A tryptophan sitting beside a phenylalanine in a loop near the C-terminus is the most distinctive residue of this site, which also takes in a proline-rich loop and one face of a helix. The target is a Lar family restriction alleviation protein from Pseudomonadota, and the binder is a 120-residue nanobody. All the structures and binding effects here were computed, and none was measured.

Target sequence: MYVISLDHYLDAKGAIAVDKGPGRKIAEFATAAVAYASNKKRPDDAPRPTCFKCRKPKDSAVDISVTETGLVVWCCHACGNEGQISNWRGTFWDLSQVMRLK

Starting nanobody: QVQLQESGGGLVQPGGSLRLSCAASGFTSDNYAMSWVRQAPGEGREWVSSIRVSDGTTFYAKSVKGRFTIARDNVKNTLYLLMDSLKSDDTAVYYCAKSPSSGGFGFDSWGQGTQVTVSS

The predicted pose of the binder on its target:
């Protein structure tokens, strides 16, 4: 199970700080998951982000939701990859339309 | 390292039109979707529109459907947003964003933004 604080992957400008490697892959997935989960105007049939651990190109979609405490959580039903994302509000990928002090 | 650069913003009167462009440079060979996201002064960010790269299917937020058109030029690797019937509520900075092949309609990169101001 992954436990991610999104702001730890971002530089001072709010962009993903790491250019390549495993940390970059995790950050790319996490930012996409936050944008997907927080987008209140997303169409019901919008495709979900695919799992960063699976190697199969066509069936790696993950379930993504927001908990009552505000965590973005994911679960990949293909491989069991799962985790949670904190400190995402106020970042560029926060599409919840809620103003934050951050 | 992907770079996205928006252009085409400006000041227009209500009812006017603008075309925004987003040029992509750097490594962009594997992306699932491209999107427009906007942020009005003092507001949170609002998703506007997306286009799926594989088949060109377009998606729009309710607030812009019928007035905005998203399009992509695969040869130039350029994303467009054609905005018609502009309203004061469309005043915002508009960002181009891309999704990685694993990202669905999420995204991992965005540009610097281009300002659109709708004012009489």
């Amino acid at each position: 199970m992954y436990v991610i604080s999104l702001d730890h992957y971002l530089d001072a400008k709010g962009a993903i700080a790491v250019d390549k490697g495993p940390g970059r892959k995790i950050a790319e997935f996490a930012t996409a998951a936050v944008a997907y989960a927080s987008n209140k105007k997303r169409p019901d049939d919008a495709p979900r982000p695919t799992c960063f651990k699976c190697r199969k190109p066509k069936d790696s979609a993950v379930d993504i939701s927001v908990t009552e405490t505000g965590l973005v959580v994911w679960c990949c039903h293909a491989c069991g990859n799962e985790g949670q994302i904190s400190n995402w509000r106020g970042t560029f990928w926060d599409l919840s339309q809620v103003m934050r002090l951050k | 390292q992907v770079q996205l650069q928006e252009s085409g913003g400006g000041l227009v009167q209500p009812g006017g039109s603008l075309r925004l462009s987003c040029a992509a440079s750097g490594f962009t060979s594997d992306n699932y979707a491209m999107s427009w996201v906007r942020q009005a002064p003092g507001e949170g960010r609002e998703w506007v529109s997306s286009i799926r790269v594989s088949d060109g299917t377009t998606f729009y937020a309710k607030s812009v459907k019928g007035r905005f058109t998203i399009a992509r030029d695969n040869v130039k690797n350029t994303l467009y947003l054609l905005m018609d019937s502009l309203k004061s509520d469309d005043t915002a900075v508009y960002y181009c964003a891309k999704s990685p092949s694993s990202g669905g309609f999420g995204f991992d990169s965005w540009g610097q933004g281009t300002q659109v101001t709708v004012s009489s």

Numbering is sequential along each chain and follows no antibody scheme. In the starting model, binder Phe107 and Trp110 lay against that aromatic pair, target Phe92 and Trp93, and binder Arg45 and Tyr95 also touched Phe92. Along the proline-rich loop, binder Trp47 and Phe59 met target Pro43, while binder Tyr32 and Phe105 met target Pro47. Binder Glu46 formed a salt bridge with target Lys41.

Where Ala33Tyr was made in CDR1, the binder's predicted affinity climbed. Alanine had made no steady contact with the target, whereas the tyrosine packed against target Pro47. Proline rings sit well on aromatic faces, so this pairing probably accounted for the gain. The substitution was carried forward, and this variant became the best design so far.

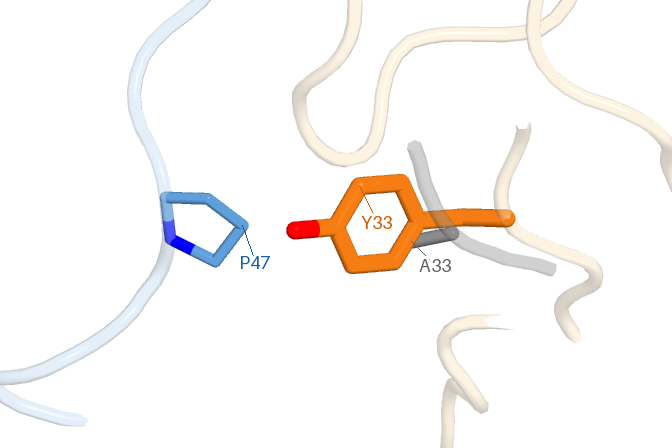
Ala33Tyr beside target Pro47, with the old side chain in gray, the new one in orange and the target in blue. Only one of the repeated predictions is pictured each time, with dashes for its possible hydrogen bonds; only those that persist from model to model count as bonds in the text.

Versus the best design so far, Phe59Ile in CDR2 was predicted to bind far worse. In the Tyr33 design, the phenylalanine covered target Pro43, Asp45 and Pro47. With isoleucine, the binder could not be placed reliably, leaving no new contacts to inspect. A shorter, branched side chain presumably could not span the loop as the flat ring had, and Phe59 was kept.

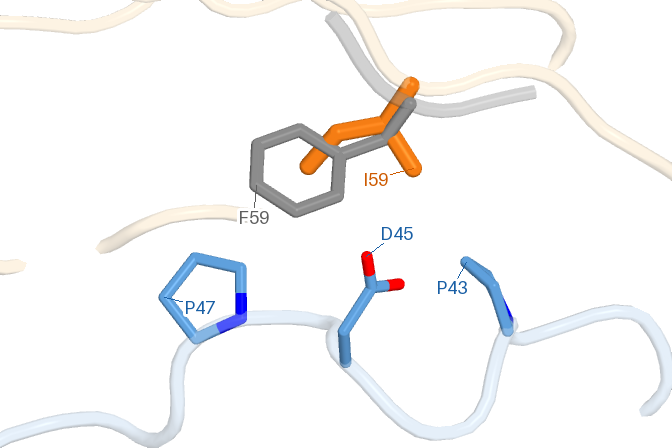
Phe59Ile with target Pro43, Asp45 and Pro47.

With Phe105Ser in CDR3, the binder was expected to bind the target much less readily. Phe105 had rested on target Pro43, Ala46 and Pro47, and the serine variant gave no dependable complex. Serine is small and polar, so it probably left this largely nonpolar patch uncovered. The substitution was dropped.

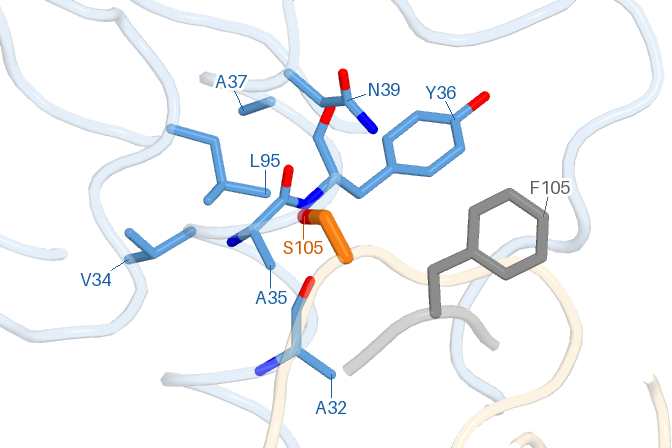
Phe105Ser laid onto the earlier design's pose, with target residues including Ala32, Ala35, Tyr36, Asn39 and Leu95.

Introducing Gly106Ile into CDR3 sharply lowered the modelled affinity. The glycine had only grazed Ala32 and Ala35 on the target helix, and with isoleucine no clear binding mode emerged. A light contact can look like an invitation to add bulk, but a glycine may be what lets a loop lie close to a helix at all. Gly106 stayed.

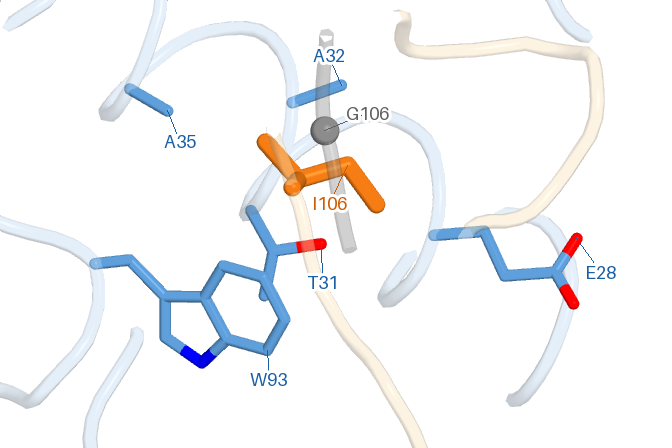
Gly106Ile with target Glu28, Thr31, Ala32, Ala35 and Trp93.

Where Phe59Lys was made, predicted affinity fell steeply. The ring's contacts with target Pro43, Asp45 and Pro47 gave way to an uncertain placement of the whole binder. Lysine could in principle have paired with Asp45, but a flexible, charged chain was apparently a poor replacement for an aromatic face against the prolines. It was not retained.

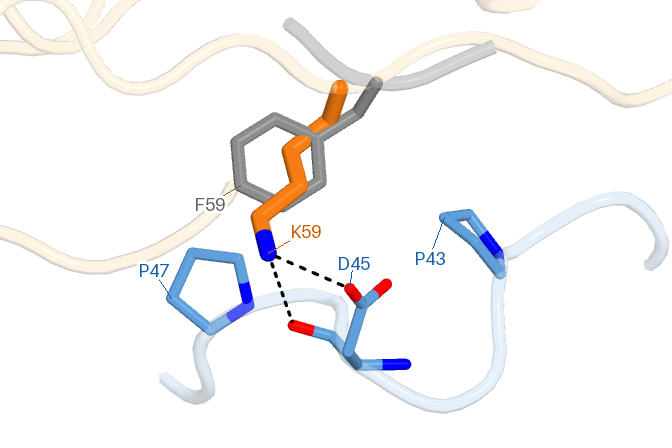
Phe59Lys beside target Pro43, Asp45 and Pro47.

Compared with the best design so far, Phe107Leu in CDR3 was computed to bind worse. Like phenylalanine, leucine contacted target Phe92 and Trp93, and its backbone still hydrogen-bonded to Trp93. Elsewhere, however, binder Tyr95 lost its contact with target Phe92. The smaller side chain may have filled this aromatic cluster less snugly while still holding the pose, and Phe107 was kept.

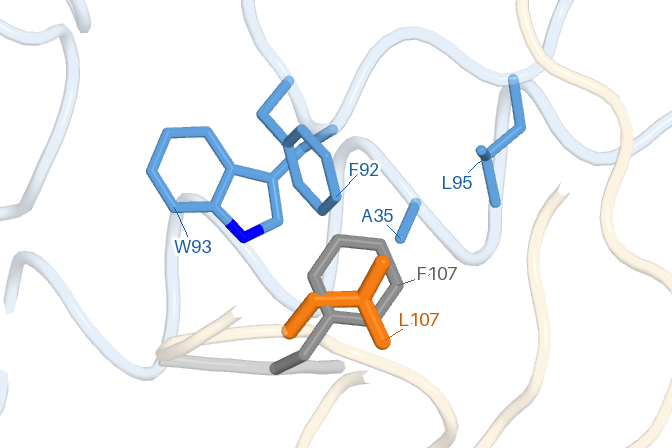
Phe107Leu with target Ala35, Phe92, Trp93 and Leu95.

Carrying Phe59Asn, the binder was predicted to engage the target far less readily. No trustworthy arrangement replaced the packing on target Pro43, Asp45 and Pro47, and the variant was set aside. With a branched hydrophobe, a cation and now a small amide all faring badly, the likeliest reading was that this position depended on a broad ring.

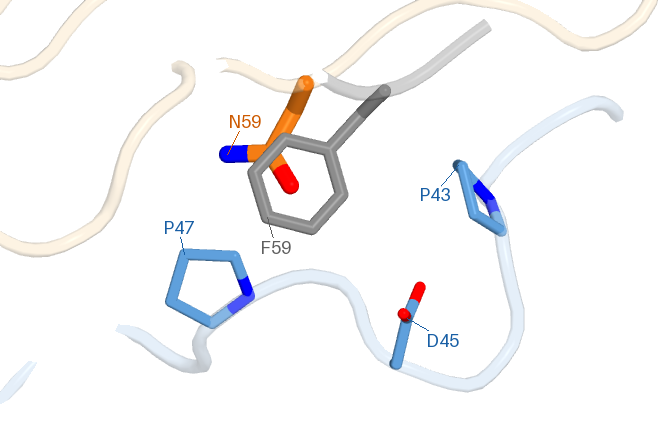
Phe59Asn next to target Pro43, Asp45 and Pro47.

Putting Tyr33Val into the binder greatly reduced its computed affinity. Tyrosine had lain against target Pro47, whereas the valine variant had no well-defined position on the target. Losing the ring was unlikely to be the whole story, since the starting design had docked with only alanine here. Valine's branching near the backbone may also have disturbed CDR1. Tyr33 remained.

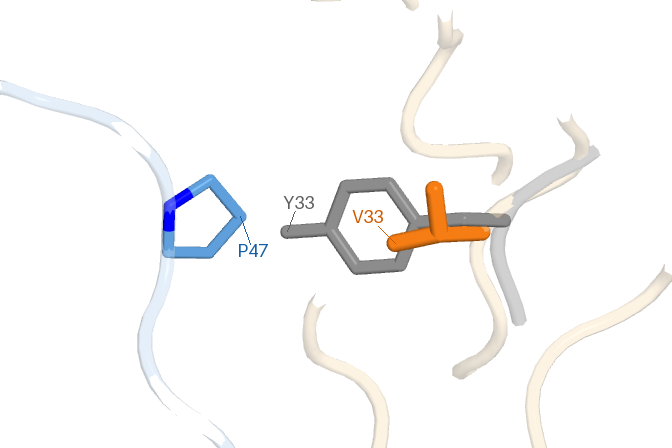
Tyr33Val with target Pro47.

Where Gly106Trp was made, modelled affinity dropped a long way. Glycine's faint contact with target Ala32 and Ala35 was replaced by no reliable interface, so the substitution was discarded. Tryptophan is the largest side chain, and the result fitted the idea that there was little room between CDR3 and the helix.

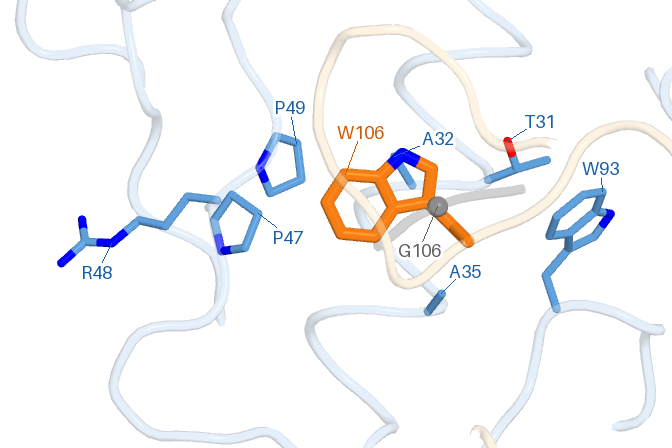
Gly106Trp among target Thr31, Ala32, Ala35, Pro47, Arg48, Pro49 and Trp93.

Against the best design so far, Tyr33Met was expected to bind much worse. The tyrosine's contact with target Pro47 was given up, and the complex could not be modelled with confidence. Methionine is long, unbranched and nonpolar, which suggested that reach and hydrophobicity alone could not stand in for the ring. Tyrosine was kept.

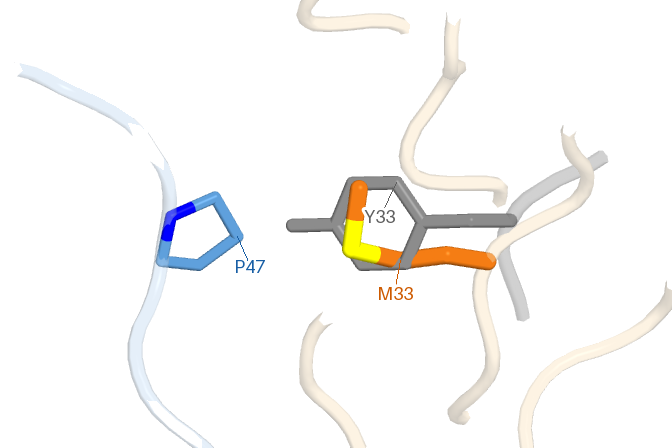
Tyr33Met beside target Pro47.

With Gly106Tyr in place, the binder was computed to bind far less readily. Where glycine had skimmed target Ala32 and Ala35, tyrosine left the docking unresolved, and it was dropped. Crowding would explain isoleucine, tryptophan and tyrosine alike, but so would a backbone conformation that only glycine adopts easily. These variants could not separate the two explanations.

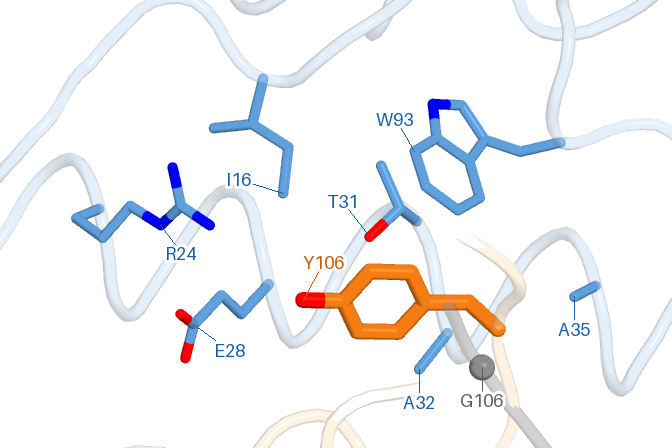
Gly106Tyr with target Ile16, Arg24, Glu28, Thr31, Ala32, Ala35 and Trp93.

Introducing Tyr33Pro lowered the predicted affinity severely. It removed the aromatic partner of target Pro47, and no convincing bound structure remained. Proline also lacks a backbone NH and restricts the chain, so it may have distorted the end of CDR1. It was not carried forward.

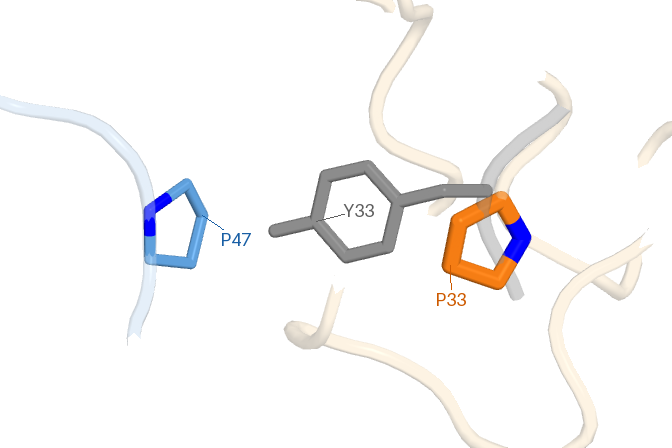
Tyr33Pro next to target Pro47.

Where Tyr33Arg was made, computed affinity plunged. The binder's placement was again uncertain, and arginine's flat but charged tip was apparently no substitute for tyrosine on target Pro47. Tyr33 stayed, although the contacts did not explain why alanine had allowed a defined complex when valine, methionine, proline and arginine had not.

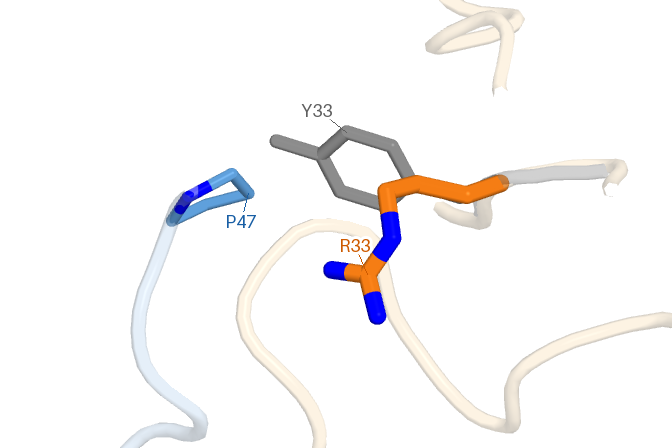
Tyr33Arg laid onto the earlier design's pose, with target Pro47.

Versus the best design so far, Ser102Gly in CDR3 was predicted to bind better. Serine had hydrogen-bonded to target Thr50 through its own backbone, including a bond to the threonine's backbone, and glycine preserved that bonding. The contacts therefore did not explain the gain, though glycine's flexibility may have let the loop settle with less strain. Binder Tyr95 lost touch with target Phe92 here too, which argued against blaming that loss alone for the Phe107Leu result. Ala33Tyr+Ser102Gly became the best design so far.

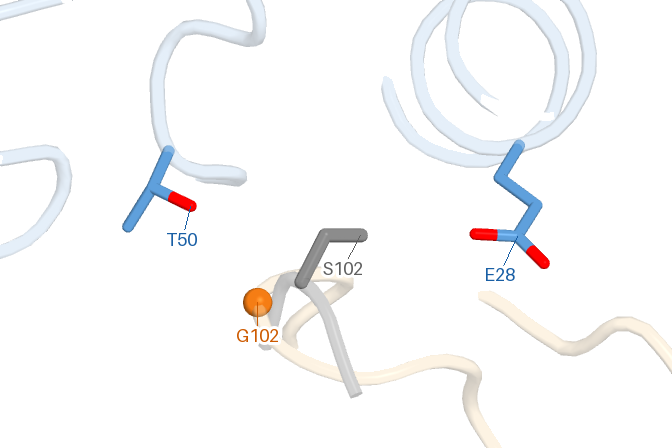
Ser102Gly with target Glu28 and Thr50.

Given Phe105Tyr, this new binder was expected to bind the target much less readily. Phenylalanine had still been lying on target Pro43, Ala46 and Pro47, but tyrosine yielded no credible pose. The only difference was a hydroxyl, suggesting that the ring tip sat somewhere too tight or too nonpolar to accept one. Together with the serine result, this pointed to a need for a large, fully nonpolar group, and Phe105 was kept.

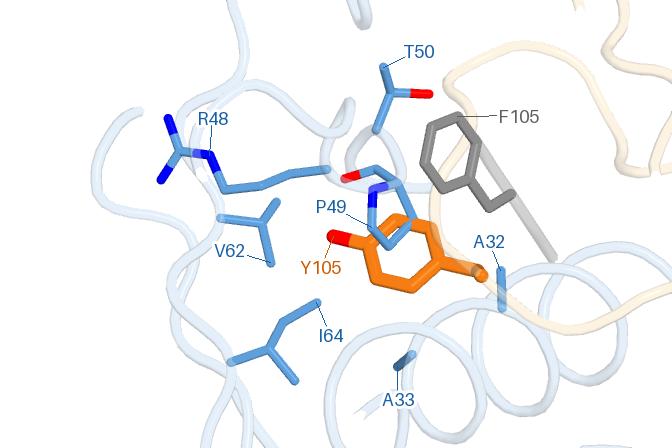
Phe105Tyr laid onto the earlier design's pose, with target residues including Ala32, Arg48, Pro49 and Thr50.

Introducing Phe107Leu into the Gly102 design cut its predicted affinity heavily. Leucine kept the contact with target Phe92 and the backbone hydrogen bond to target Trp93, but it no longer packed against Trp93 as phenylalanine had. That may be why the penalty was larger than in the Ser102 design, and it illustrated how a substitution's cost can depend on the rest of the loop. Phe107 was retained.

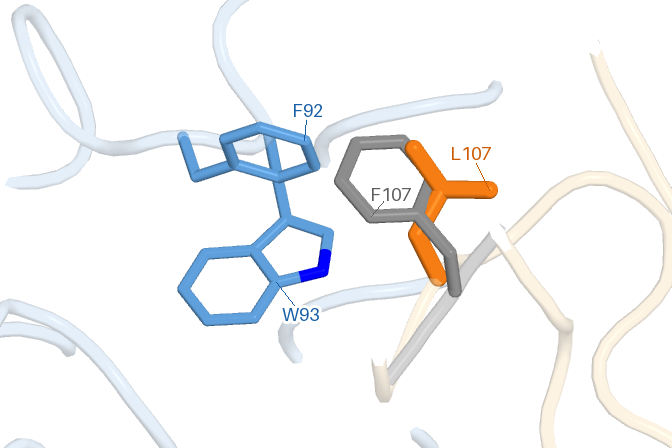
Phe107Leu beside target Phe92 and Trp93.

The best design overall was Ala33Tyr+Ser102Gly. It was predicted to bind far better than the starting nanobody, and its interface was modelled with confidence.

Final sequence: QVQLQESGGGLVQPGGSLRLSCAASGFTSDNYYMSWVRQAPGEGREWVSSIRVSDGTTFYAKSVKGRFTIARDNVKNTLYLLMDSLKSDDTAVYYCAKSPSGGGFGFDSWGQGTQVTVSS

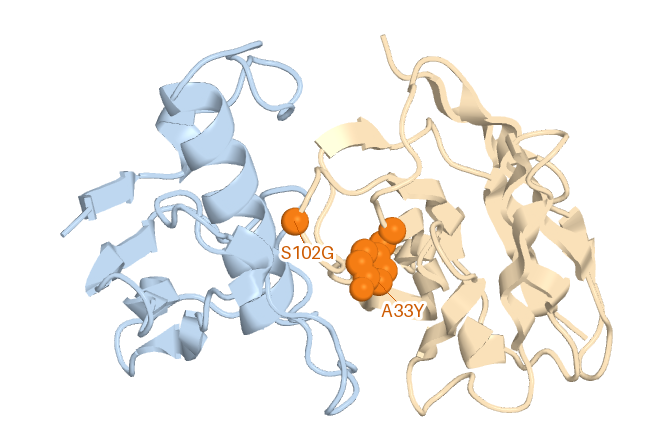
The whole final complex, with the target in pale blue, the binder in pale orange, and Ala33Tyr and Ser102Gly as orange spheres.

For anyone designing against this target, the predictions favored aromatic rings along its proline-rich loop. In the final model, binder Tyr33 lay on Pro47, Phe59 on Pro43 and Asp45, and Phe105 on Pro43, Ala46 and Pro47. The target's Phe92 and Trp93 were met by binder Phe107 and Trp110. In CDR3, glycine was preferred both at position 102, whose backbone bonded to target Thr50, and at position 106, next to the helix.

Other contacts went untested, as did Trp110. Binder Arg45 bonded to the backbone of target Thr91, and binder Trp47 lay on target Asn39, Lys41 and Pro43. Binder Glu46 and Asp108 formed salt bridges with target Lys41 and Arg24, respectively, although Asp108 also sat near the like charge of target Glu28.

The changes the predictions disfavored were trading the rings at binder positions 33, 59, 105 or 107 for non-aromatic side chains, adding a hydroxyl to Phe105, and putting anything bulky at position 106.